Editing a nanobody against ribosomal protein uS19c

The target is uS19c from Crucihimalaya wallichii, a protein of the chloroplast ribosome's small subunit. The site is a largely hydrophobic patch assembled from helix, strand and loop residues.

Target sequence: MTRSLKKNPFVAKHLLRKIEKLNTKAEKEIIITWSRASTIIPTMIGHTIAIHNGREHLPVYIIDLMVGHKLGEFSPTINFRGHAKNDNRSRR

Starting nanobody: QLQLVESGGGLVQAGGSMRLSCAASGTSDPLLTGWHRQAPGKQRELVAKISRDSTMYDDSVKGRFTISRDNTKNTVYLQMNSLKVEDTAVYYCAALDGSGPLPLYWGQGTQVTVSS

Computed backbone of the complex, before any changes:
Amino acid sequence: MTRSLKKNPFVAKHLLRKIEKLNTKAEKEIIITWSRASTIIPTMIGHTIAIHNGREHLPVYIIDLMVGHKLGEFSPTINFRGHAKNDNRSRR
Amino acid sequence: QLQLVESGGGLVQAGGSMRLSCAASGTSDPLLTGWHRQAPGKQRELVAKISRDSTMYDDSVKGRFTISRDNTKNTVYLQMNSLKVEDTAVYYCAALDGSGPLPLYWGQGTQVTVSS
Repeated sequence: MTRSLKKNPFVAKHLLRKIEKLNTKAEKEIIITWSRASTIIPTMIGHTIAIHNGREHLPVYIIDLMVGHKLGEFSPTINFRGHAKNDNRSRR
Repeated sequence: QLQLVESGGGLVQAGGSMRLSCAASGTSDPLLTGWHRQAPGKQRELVAKISRDSTMYDDSVKGRFTISRDNTKNTVYLQMNSLKVEDTAVYYCAALDGSGPLPLYWGQGTQVTVSS
């Protein structure tokens, strides 16, 4: 049973293709993506991936510690950054 | 600047338990905290890590080690059970700060020695 990977690791095709191309050519270029659900895999280490957060692409340098996590974990969404507590009067 | 202080290491008999603490202080919450270890003559390796969404473990410690977080103390713990001699290493915590360019910070390490 593959329950240890509740979902197979997902990497968007355009992202995988870009990473493979850059690695083959030994080039460094910022990779722009909207794919917050893509899983970080070892071939991404050392690249900078700019991940959309609902407003802008935030550049994130990929390190070994991040492998296995989704890209979106490192580019918090605008709703998250808006703070749920802002509905109170903030005077407290 | 995020500062990390490990504690809890020491000498323990095989089969025993030990709890490591990684207390973070500074201006932000870590997005991701990992425990690493370096045994004599070996490269530093990831043991376990925790984010807001998940925990992950190296296969060699799965089922024996548990990583957890106390948000009120901004501290990440590594509970190590059923310790084996091969778990002997210097244990380091590392944290990815959620501010700015996501800088990575390391603690200075704590020694864990498991005797047979």

All structures and binding effects here are computational estimates, and only experiments could confirm them. Numbering runs sequentially along each chain and follows no antibody scheme. Edits are always in the binder, and each variant is compared with its parent, the best design so far.

At the start, all three binding loops reach the target. In CDR1, Leu31 rests on target Phe74, and Leu32 on target Leu65, His69 and Phe74. In CDR2, Lys49 hydrogen-bonds to the backbone of target Leu65 and Val67, while Met56 meets target Gly68 and His69. In CDR3, Leu96, Leu102 and Leu104 together cover target Val60, Ile63, Met66 and Phe74.

Pro30→Leu + Ser54→Glu + Gly98→Ser + Leu102→Gly, computed against the parent, is strongly negative for binding. No reliable pose emerges. In the parent, Leu102 lies against target Val60 and Phe74, Ser54 grazes target His69, and the other two residues have no steady contact. Removing the leucine side chain is a plausible cause, but the edits cannot be separated.

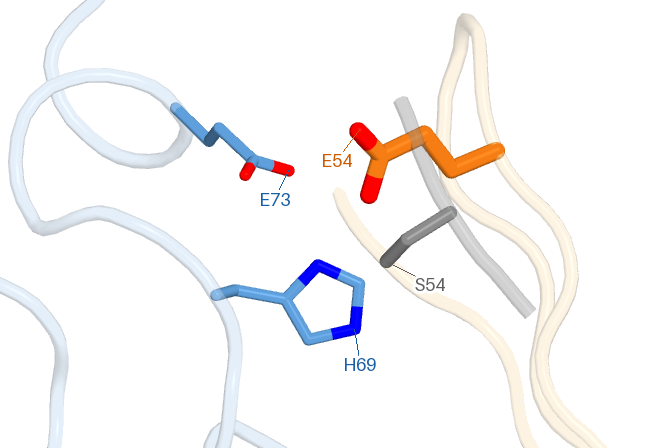
Ser54→Glu near target His69 and Glu73, with the old side chain gray, the new one orange and target residues blue. In every panel, a dashed line is a polar contact in that particular model; the text counts only contacts that most of the models share.

The Leu32→Ile variant is predicted to bind the target better. Isoleucine meets the same target residues, Leu65, His69 and Phe74, but branches closer to the backbone, which may let the surfaces settle together differently. Framework His36 gains a hydrogen bond to target Asp64 and contact with target Leu65. Binder Asp53 no longer sits near the like charge of target Glu73, while binder Lys49 and Met56 lose contact with target His69. This variant becomes the parent.

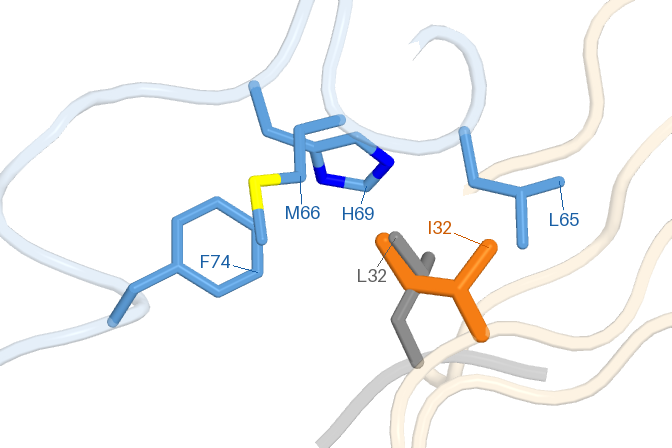
Leu32→Ile with target Leu65, Met66, His69 and Phe74.

With Asp29→Asn + Met56→Trp + Gly98→Ser + Leu104→Asp, predicted affinity sinks below the parent's. The first three positions have no firm contact before or after. Asp104 still meets target Ile63, placing a charge against a hydrocarbon side chain, which is probably costly. Binder Leu31 and Leu102 also lose their hydrophobic contacts, though Pro101 picks up target Val60. The parent stays.

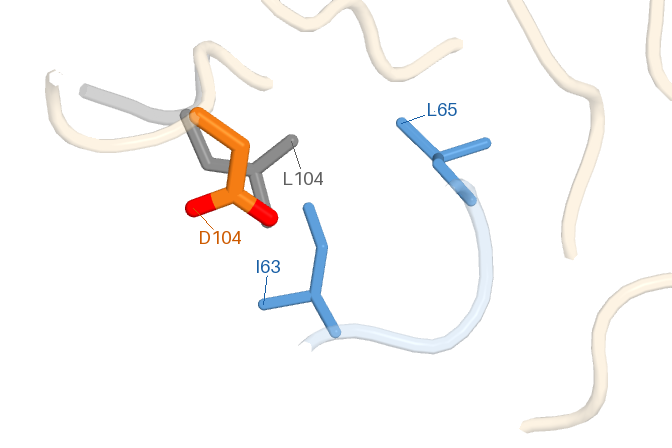
Leu104→Asp with target Ile63 and Leu65.

Leu31→Asn + Ile32→Phe computes as strongly negative for binding. Both parent residues touch target Phe74, whereas the variant cannot be placed with confidence. A polar amide at 31 may weaken that packing, and a rigid ring at 32 may not fit. Neither edit is kept.

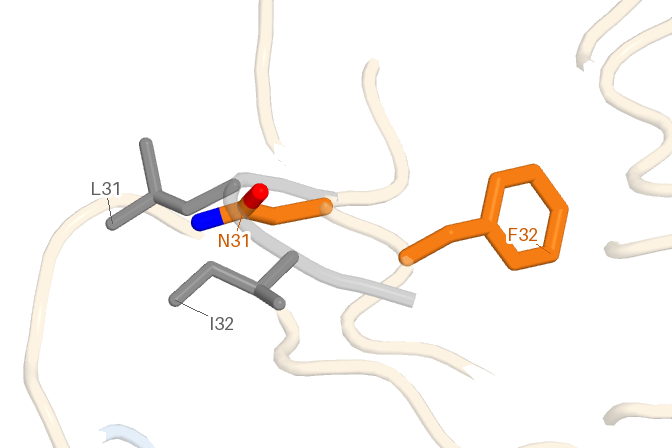
Leu31→Asn + Ile32→Phe, with the old binder laid onto the new pose and no target residue near enough to draw.

The Pro30→Ile + Met56→Trp variant is expected to bind better. Met56 only brushes target Val67 and Gly68, while the larger tryptophan lies against Met1, Thr2 and Arg3 at the target's N-terminus. Position 30 has no steady contact either way, but replacing proline could change how CDR1 bends. Either edit might supply the gain, and both are carried forward.

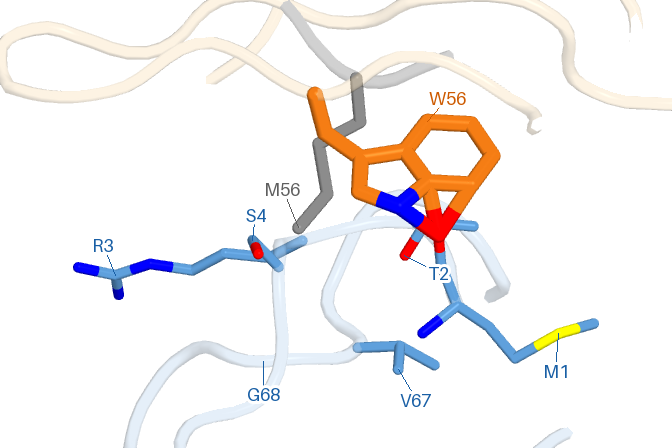
Met56→Trp with target Met1, Thr2, Arg3, Ser4, Val67 and Gly68.

The Ile32→Ser + Trp56→Tyr variant's modelled affinity falls far below the parent's. Serine trades isoleucine's packing against target Leu65, His69 and Phe74 for a hydrogen bond to that histidine, and Tyr56 scarcely reaches target Met1. The pose shifts, and binder Leu102 leaves target Val60 and Phe74. New contacts, including a salt bridge from binder Asp53 to target Arg3, apparently cannot repay the lost packing. The parent stays.

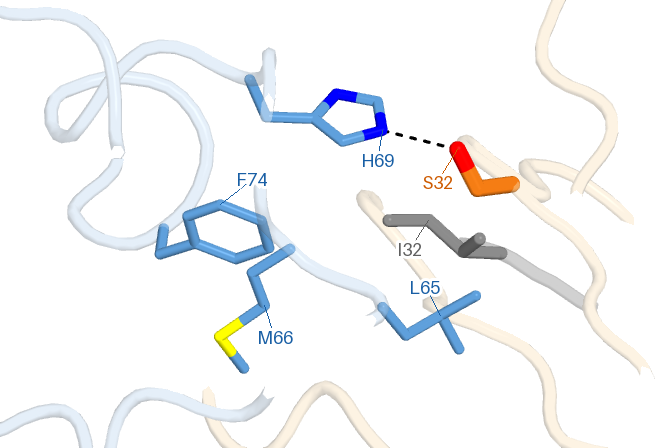
Ile32→Ser with target Leu65, Met66, His69 and Phe74.

Ser54→Glu + Trp56→Glu + Leu102→Trp + Leu104→Val, computed against the parent, is negative for binding. Both glutamates touch the target's N-terminus, and Val104 keeps target Ile63. Trp102 retains target Val60 and Phe74, adding target Pro76 and a hydrogen bond to the Phe74 backbone. However, binder Ile32 loses target Phe74, and framework Leu46 loses target Leu65. These central contacts may matter more than those gained. The edits are dropped.

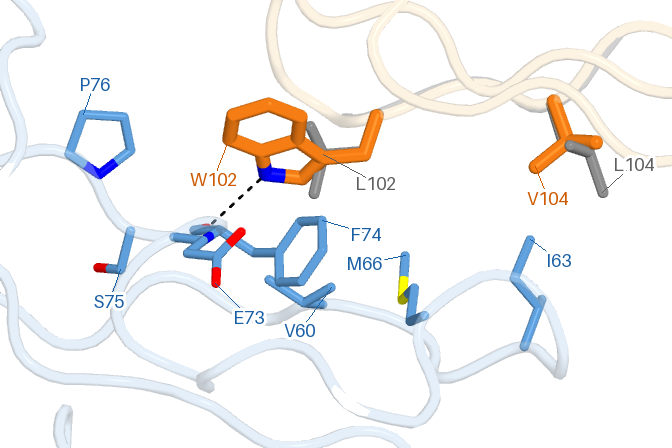
Leu102→Trp + Leu104→Val with target residues including Val60, Ile63, Phe74 and Pro76.

The Asp29→Asn + Pro101→Gly + Pro103→Arg + Leu104→Thr variant is predicted to bind slightly better. Thr104 keeps the contact with target Ile63, perhaps through its methyl group, and the other edited positions have no steady contact before or after. Binder Trp56 actually loses target Thr2 and Arg3, so the contacts do not explain this small gain. All four edits enter the parent.

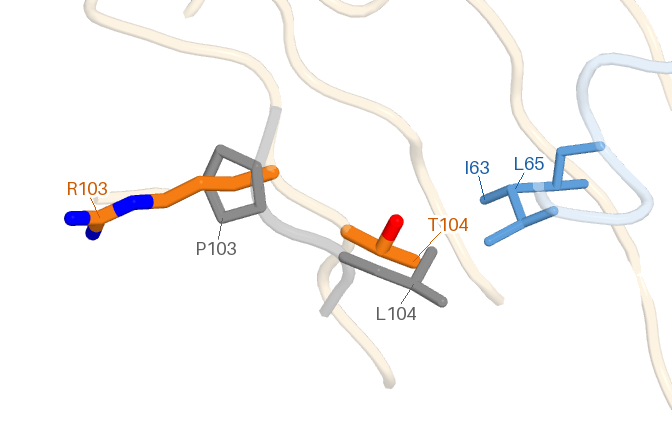
Leu104→Thr + Pro103→Arg with target Ile63 and Leu65.

With Asn29→Asp + Trp56→Met + Gly101→Tyr + Thr104→Asp, expected affinity drops below the parent's. Met56 gains target Met1, while positions 29 and 101 remain without steady partners. Once again aspartate sits against target Ile63, and binder Leu31 loses target Phe74. The repetition suggests that a negative charge suits position 104 poorly, although neither variant isolates it. The parent stays.

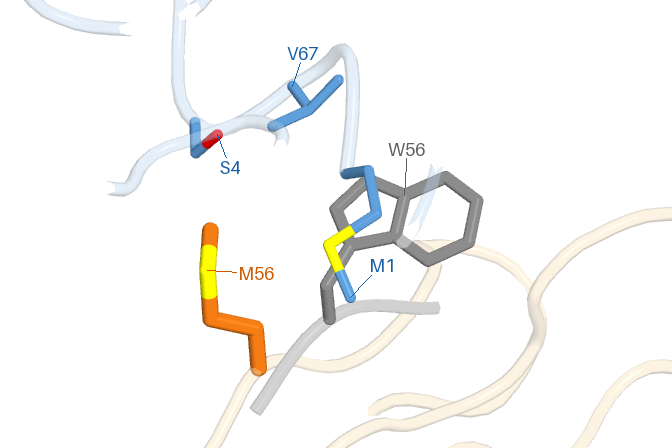
Trp56→Met with target Met1, Ser4 and Val67.

Ile30→Leu + Ile32→Leu + Gly100→Pro + Gly101→Asn computes as strongly negative for binding. Leu32 keeps isoleucine's partners and adds target Met66, while positions 100 and 101 still make no steady contact. Leu30 grazes target Arg92, and binder Arg52 now meets that same arginine, bringing like charges together. This repulsion, a stiffer CDR3 or undoing the favorable edit at 32 could each contribute. Nothing is kept.

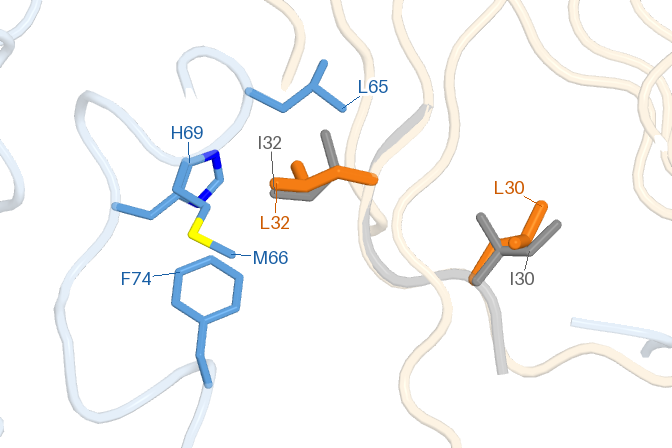
Ile32→Leu + Ile30→Leu with target Leu65, Met66, His69 and Phe74, the old binder laid onto the new pose.

The Leu31→Lys + Gly101→Pro variant is predicted to bind about as well as the parent. Where leucine rests on target Phe74, lysine only skims it and target Glu73. Position 101 has no steady contact in either form. The Leu31 contact therefore looks dispensable, unless something compensates for its loss. The parent is retained.

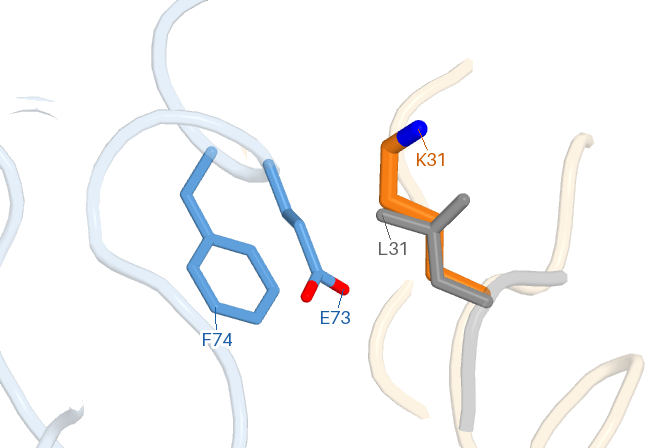
Leu31→Lys with target Glu73 and Phe74.

The Ile32→Trp + Lys49→Tyr variant's computed affinity sinks far below the parent's. The nanobody adopts a different pose, with Trp32 against the target's Ile30 and Pro59 and hydrogen-bonded to the backbone of target His57. Tyr49 lies on target Leu58 and Pro59, and lysine's hydrogen bonds to target Leu65 and Val67 are gone. The original fit probably cannot accommodate one or both aromatic side chains. The parent stays.

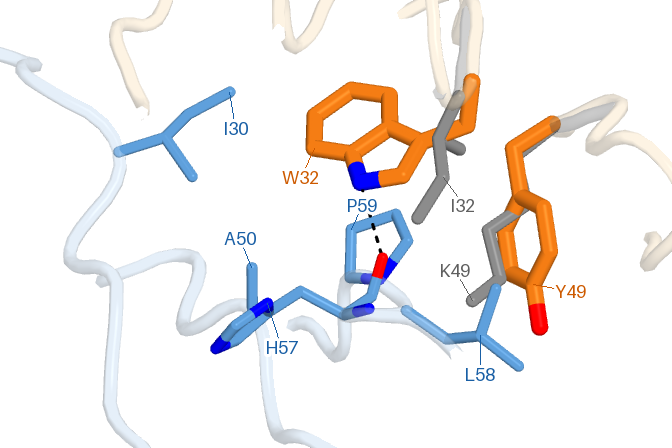
Ile32→Trp + Lys49→Tyr with target Ile30, Ala50, His57, Leu58 and Pro59, the old binder laid onto the new pose.

Ile30→Pro + Ile32→Leu + Gly101→Asn + Thr104→Leu, computed against the parent, is strongly negative for binding. Positions 32 and 104 keep their partners, 30 and 101 still have none, and binder Leu31 loses target Phe74. That hardly explains so large a drop, though the result agrees with the earlier preference for isoleucine at 32. These edits are discarded.

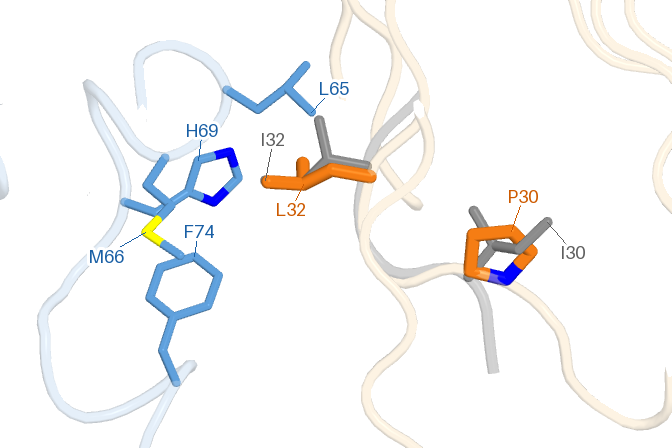
Ile32→Leu + Ile30→Pro with target Leu65, Met66, His69 and Phe74.

The Ile32→Val variant is expected to bind worse. Valine branches like isoleucine but is one carbon shorter, and it keeps target Leu65 while losing target His69 and Phe74. New contacts from binder Thr27 to target Arg91 and from binder Leu46 to target Thr2 do not make up the difference. Position 32 seems to need reach as well as branching, and the parent stands.

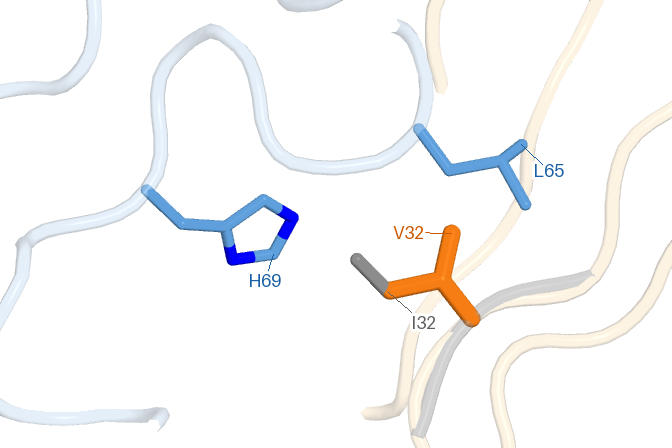
Ile32→Val with target Leu65 and His69, the old binder laid onto the new pose.

The best design overall carries Asp29→Asn + Pro30→Ile + Leu32→Ile + Met56→Trp + Pro101→Gly + Pro103→Arg + Leu104→Thr. It is predicted to bind far better than the starting nanobody, with a confidently modelled interface.

Final sequence: QLQLVESGGGLVQAGGSMRLSCAASGTSNILITGWHRQAPGKQRELVAKISRDSTWYDDSVKGRFTISRDNTKNTVYLQMNSLKVEDTAVYYCAALDGSGGLRTYWGQGTQVTVSS

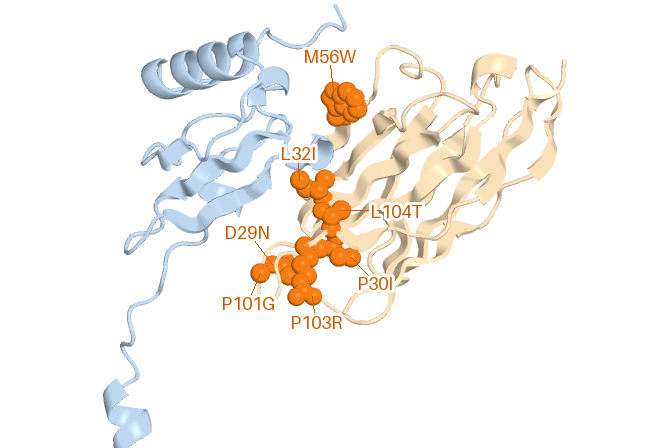
The final complex, with the target pale blue, the binder pale orange and side chains that differ from the start as orange spheres.

Against this target, the predictions favor closely fitted aliphatic side chains around target Leu65 and Phe74. The clearest preference is isoleucine at binder position 32, which beats leucine and valine in direct comparisons. Binder Leu96 and Leu102 extend the packing over target Met66 and Phe74, with Leu102 also reaching target Val60. Alongside, binder Lys49 donates hydrogen bonds to the target backbone, His36 hydrogen-bonds to target Asp64, and Leu46 rests on target Asp64 and Leu65, though none is tested alone. Binder position 104 appears to favor an uncharged side chain, such as threonine or leucine, against target Ile63. Binder Ile30 and Trp56 help as a pair without holding steady contacts in the final model, and position 31 appears to tolerate lysine.

The predictions argue against small polar or aromatic residues at 32, aspartate at 104, glycine or tryptophan at 102, and tyrosine at 49, with the caution that each comes from a combined variant. They favor preserving the central hydrophobic fit over collecting extra contacts with the ends of the target chain.